# Substitutions in a minibinder against a DUF6310 protein

The target was a DUF6310 domain-containing protein from Cystobacterineae.

Target sequence, possibly a single domain: MYVNGKSFDALQLATRTLWEVKTDNFDKHSPRSRKFLAEVKLPEIRRERMLAEECGYKFVVGVRSAAHKEALLALDRSLKIVVMDWC

Starting binder: SVDSLTPTEASDRFVDLLYEAAEKVGLTDTNKAIELFAELARDGSPKKIRQVRKEFIAYGRELLEAGGVKFGKDELKLAEIAFDLDARVFMN

All structures and binding changes came from a model's predictions of each complex, and none was measured.

## 1. D16Q

D16Q removed a negative charge from the binder's first helix. The starting design could not be placed reliably on the target, so D16 had no assignable partners. Predicted binding was reduced, and the candidate's placement was too uncertain to say why.

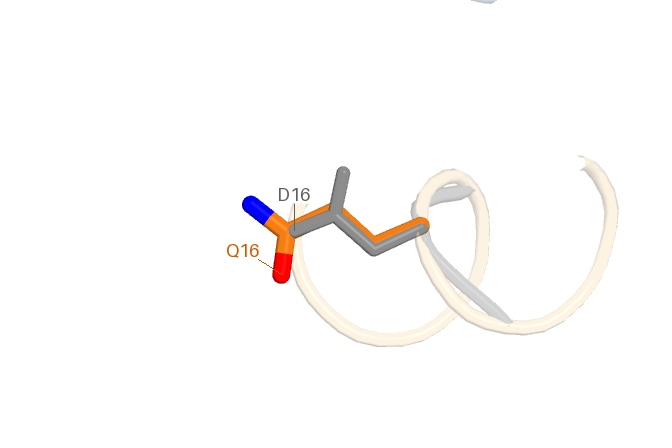
D16Q, with the old binder overlaid on the new pose, the old side chain gray and the new orange; target residues, otherwise blue, are too distant to appear. Only one of the repeated predictions is pictured each time, with dashes for its possible hydrogen bonds; the text goes by what most predictions agree on, which may be fewer bonds.

## 2. D12N

D12N turned another first-helix aspartate into an amide of similar size. The candidate ranked worse and, like the start, had no dependable binding mode.

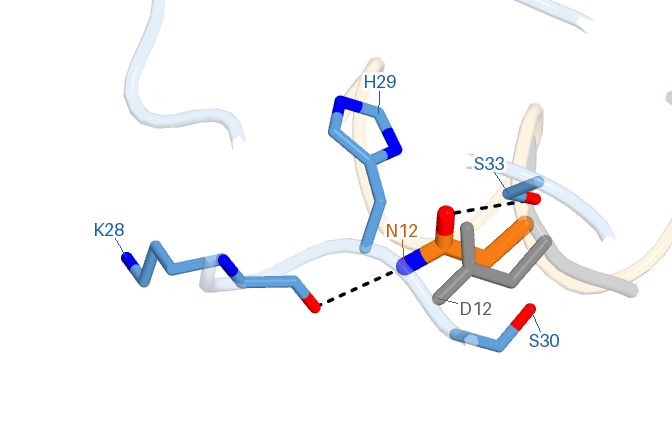
D12N with target K28, H29, S30 and S33.

## 3. V15M/R42P

V15M/R42P lengthened a first-helix side chain and put proline in the second helix. The result was a predicted loss. Proline can disrupt a helix, but the unresolved interface implicated neither substitution in particular.

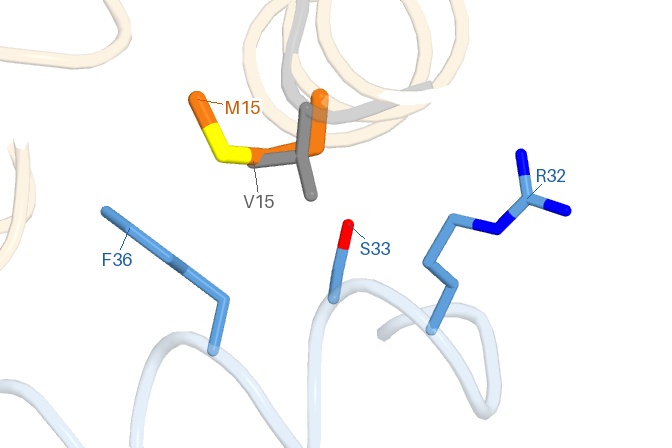
V15M with target R32, S33 and F36.

## 4. A33M/I34K

A33M/I34K added bulk and a positive charge to the second helix. Predicted binding was essentially unchanged and the docking remained uncertain, so the pair was not kept.

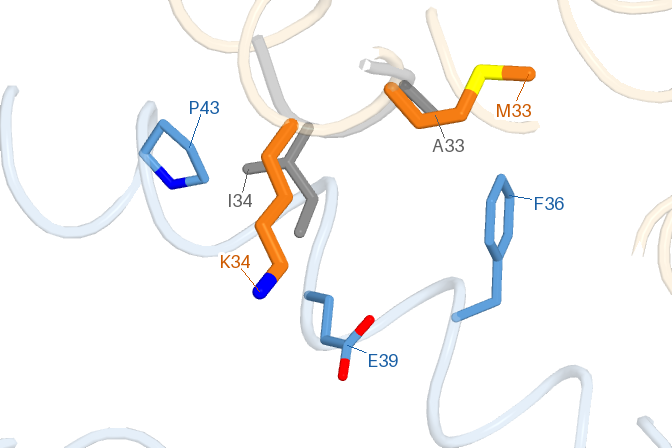
A33M/I34K with target F36, E39 and P43.

## 5. D12H

D12H replaced the aspartate's carboxylate with an imidazole ring. This was expected to hurt binding, though no trustworthy contacts emerged to explain it.

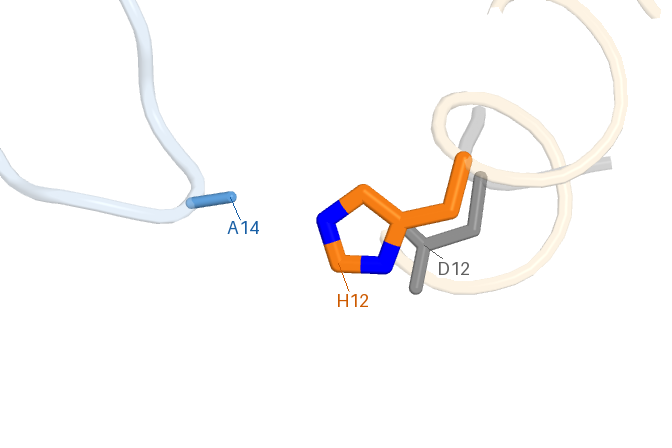
D12H with target A14, the old binder overlaid on the new pose.

## 6. D12E/F37Y

D12E/F37Y lengthened the acid and added a hydroxyl to a second-helix ring. The pair ranked worse, again without a settled orientation on the target.

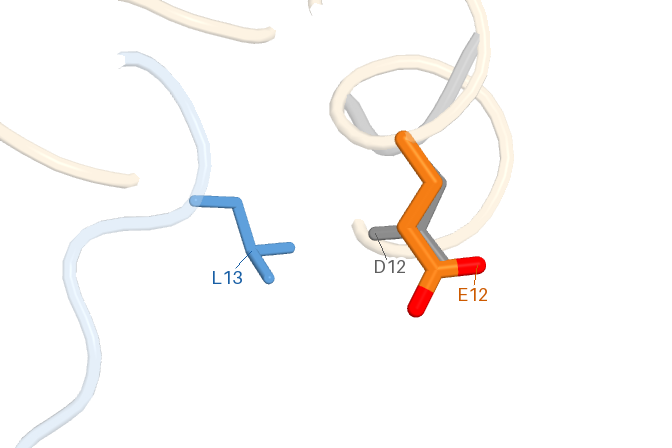
D12E with target L13, the old binder overlaid on the new pose.

## 7. T8D/D12L

T8D/D12L moved a negative charge one turn along the first helix and left leucine in its place. Predicted binding fell, and the interface stayed undefined.

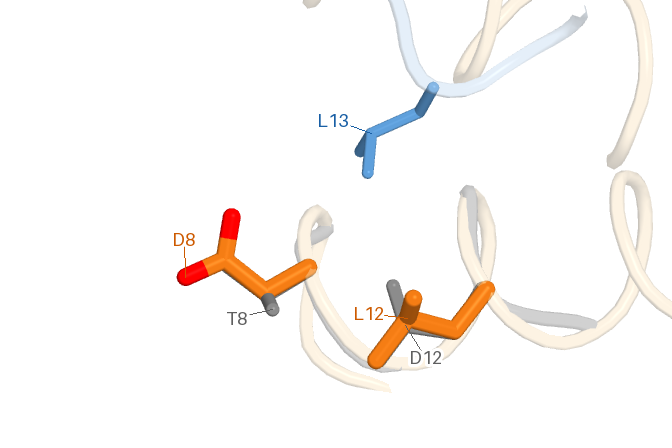
T8D/D12L with target L13, the old binder overlaid on the new pose.

## 8. D12T/A41I

D12T/A41I put a beta-branched residue into each of the first two helices. It gave a predicted loss with no interpretable contacts, leaving the starting design as the parent sequence.

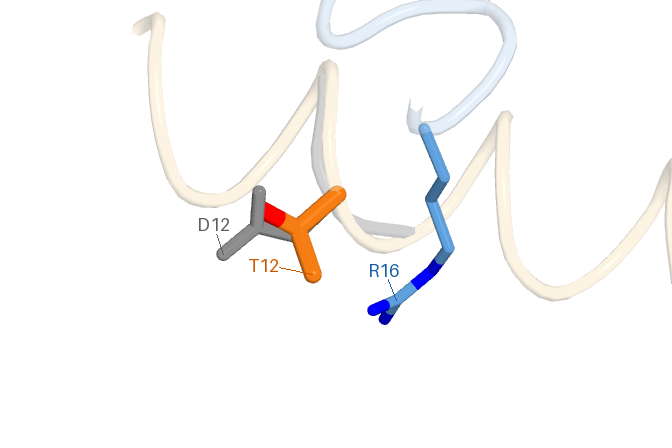
D12T with target R16, the old binder overlaid on the new pose.

## 9. T8I

T8I exchanged a small polar side chain in the first helix for a larger hydrocarbon. Predicted binding improved, and this became the parent sequence. The binder now docked convincingly, with I8 against target K28 and H29. The extra reach probably let it cover the lysine's aliphatic stem and the histidine ring.

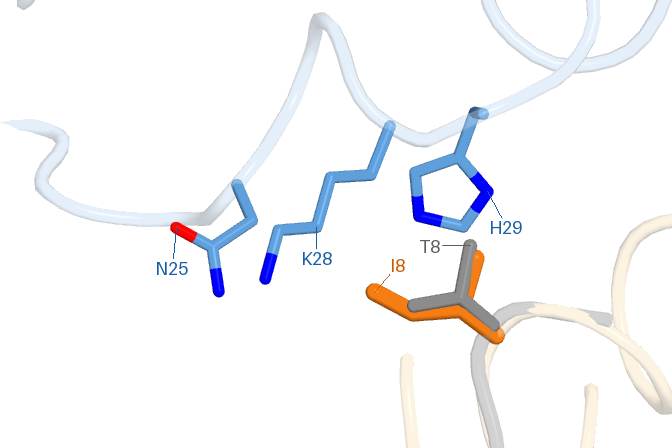
T8I with target N25, K28 and H29.

## 10. V15W/F56V

V15W/F56V enlarged binder V15, which lay against target R32 and F36, and shrank third-helix F56, which also met F36. The candidate ranked far worse and lost its defined placement. Tryptophan may have crowded the interface, or valine may have left a cavity.

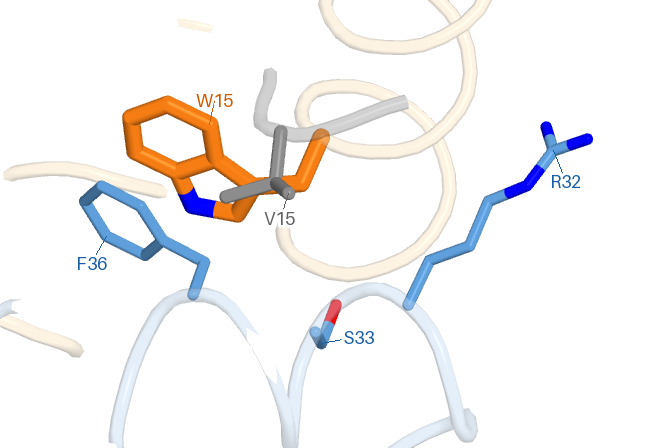
V15W with target R32, S33 and F36.

## 11. E20D/F37L

E20D/F37L altered first-helix E20, which only grazed target R32, and second-helix F37, which rested on target V40. The pair brought a predicted gain and was carried forward.

D20 formed a salt bridge with R32, while binder L37 and I34 each contacted target F36 and V40. Binder V15 and A38 lost their contacts with target R32 and P43, respectively. Target R47 lost a backbone hydrogen bond with binder A41 and now lay near binder R42. The shorter acid may have met R32 at a better angle, and leucine may have let the helix settle around F36, but their effects were not separated.

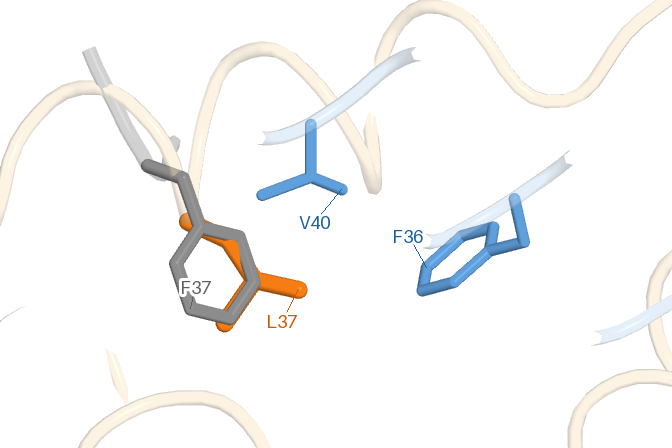
F37L with target F36 and V40, the old binder overlaid on the new pose.

## 12. I8T/A33L

I8T/A33L restored threonine beside target K28 and H29 and enlarged the alanine facing target F36. Predicted binding was reduced. Both positions kept their partners and binder V15 regained target R32, so the contacts offered no clear cause. The loss was consistent with undoing T8I, although A33L could have contributed.

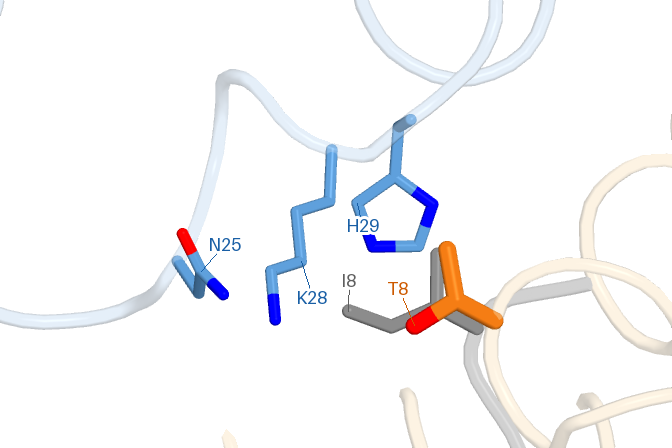
I8T with target N25, K28 and H29.

## 13. D12N/Y19F

D12N/Y19F removed a charge and a hydroxyl from the first helix. Binder D12 had nestled against target H29 and S30, hydrogen-bonding to H29, S33 and the S30 backbone, while Y19 lay on target R32 and F36. The predicted loss was large. Yet all these contacts survived, and binder V15 again reached R32, so no missing interaction accounted for it.

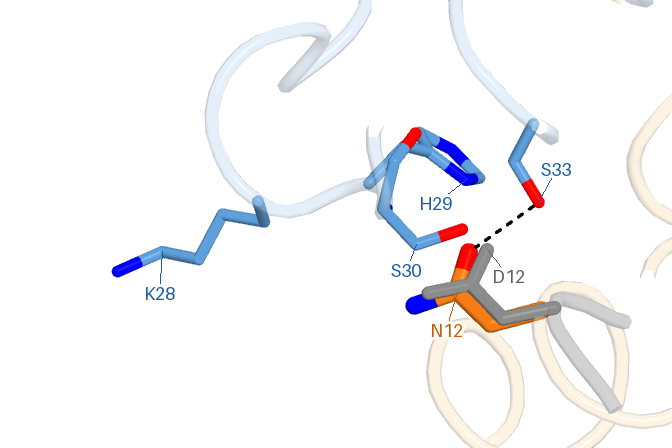
D12N with target K28, H29, S30 and S33.

## 14. D12N

D12N was then made alone, at the same hydrogen-bonding site by target H29, S30 and S33. It ranked worse than the parent sequence, though less severely than the preceding pair.

The hydrogen bonds persisted and binder V15 touched target R32 once more. A charged carboxylate was perhaps the stronger acceptor here. The comparison also suggested that Y19F had added to the previous loss, at least alongside N12, although no partner for the tyrosine hydroxyl was evident.

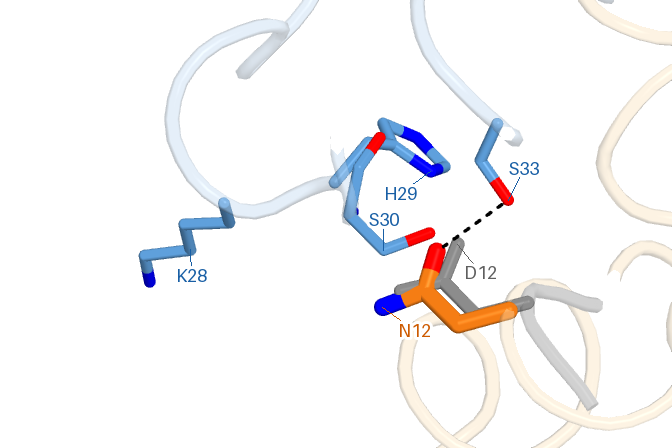
D12N beside target K28, H29, S30 and S33.

## 15. I8T/Y19Q

I8T/Y19Q shortened the side chain on target K28 and H29 and removed the ring lying on target R32 and F36. Predicted binding dropped sharply, and the binder could no longer be positioned with confidence. Thinning the packing at two distant points on the first helix plausibly loosened its hold.

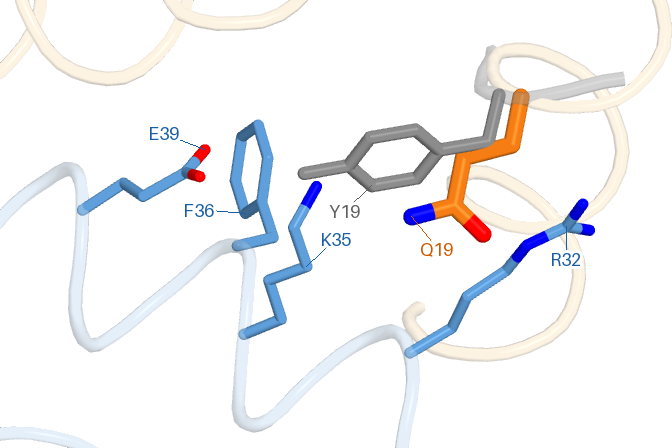
Y19Q with target R32, K35, F36 and E39, the variant overlaid on the earlier design's pose.

## 16. D16H/R42Y

D16H/R42Y replaced binder D16, salt-bridged to target R32, and binder R42, close to the like charge of target R47. Together they were expected to hurt badly, and no reliable complex remained. Losing the salt bridge may have outweighed any relief of repulsion, though the bulky tyrosine could also have interfered.

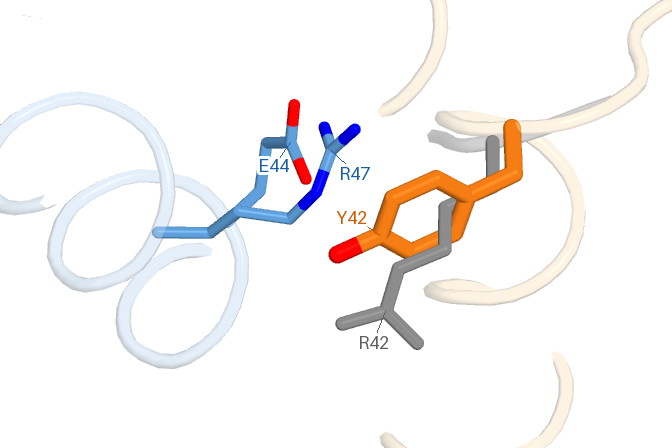
R42Y with target E44 and R47, the variant overlaid on the earlier design's pose.

## 17. T30L

T30L changed a binder loop residue that just brushed target F36. It ranked better and joined the parent sequence. L30 now sat against that ring, while binder Y19 lost contact with it. A longer, nonpolar side chain probably covered the phenylalanine more fully than threonine could.

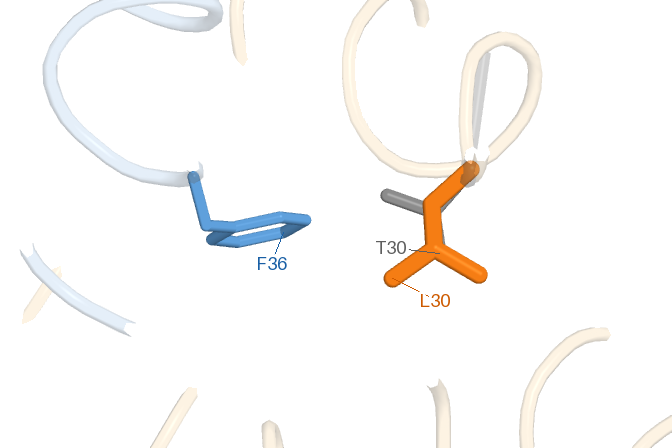
T30L with target F36.

## 18. A41S/F90A

A41S/F90A added a hydroxyl to second-helix A41, which touched target E44, and removed the ring of fourth-helix F90, which leaned on target V40. Predicted binding improved, and both substitutions were kept.

S41 stayed against E44, and A90 scarcely reached V40. Neighboring binder V89, however, gained packing against target D24 and L37 and a backbone hydrogen bond with target K41. Removing the ring may have let the fourth helix approach more closely, though a contribution from serine could not be excluded.

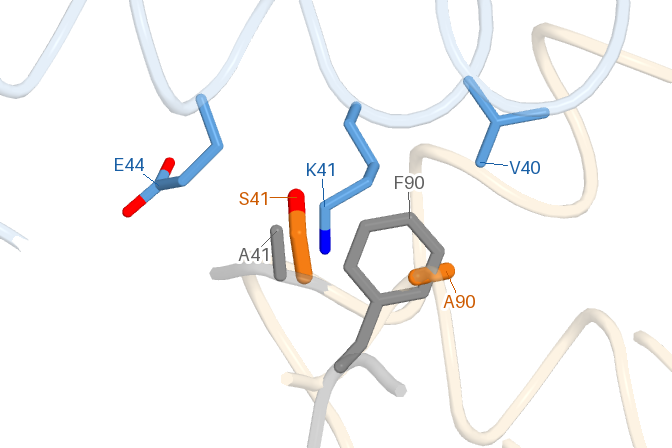
A41S/F90A with target V40, K41 and E44.

## 19. I8E/D86L

I8E/D86L placed an acid where isoleucine met target K28 and H29, and removed one where the fourth helix met target L37. Predicted binding was about level, so the parent sequence stood.

E8 kept both partners, L86 touched target F36 as well as L37, and binder Y19 regained F36. Glutamate may have been long enough to stand in for isoleucine, or the two substitutions may have offset each other.

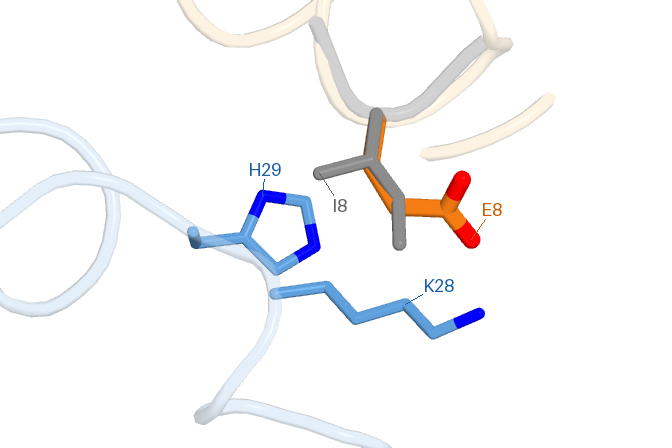
I8E with target K28 and H29.

## What the predictions favored

The best design was candidate 18, which carried T8I/E20D/T30L/F37L/A41S/F90A and ranked far better than the start, with a confidently modelled interface.

Final binder: SVDSLTPIEASDRFVDLLYDAAEKVGLTDLNKAIELLAELSRDGSPKKIRQVRKEFIAYGRELLEAGGVKFGKDELKLAEIAFDLDARVAMN

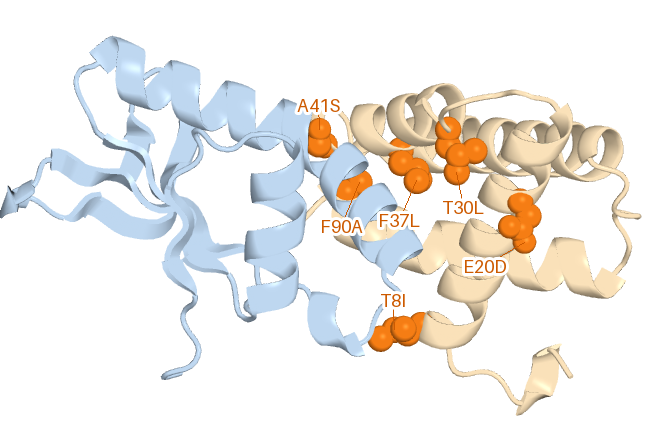
The final complex, with the target pale blue, the binder pale orange and side chains that differ from the start as orange spheres.

On the binder's first helix, the predictions favored aspartate at three positions: D12 to hydrogen-bond with target H29, S30 and S33, and D16 and D20 to pair with target R32. They also favored keeping Y19 against R32, and isoleucine over threonine at position 8, beside target K28 and H29.

Around target F36 and V40, they favored small to medium aliphatic side chains. Binder V15, L30, A33, I34 and L37 surrounded the ring, and the last two also reached V40. Small residues at binder positions 41 and 90 were preferred as a pair. Near the C-terminus, binder D86 and V89 lay against target L37, while N92 hydrogen-bonded to target T23, D24 and K41, although V89 and N92 were never varied.

The predictions argued against replacing binder D12, even with asparagine, and against the combinations that removed D16 or Y19 or paired a bulky residue at 15 with a smaller one at 56. Even conservative substitutions that preserved their contacts could reduce predicted binding.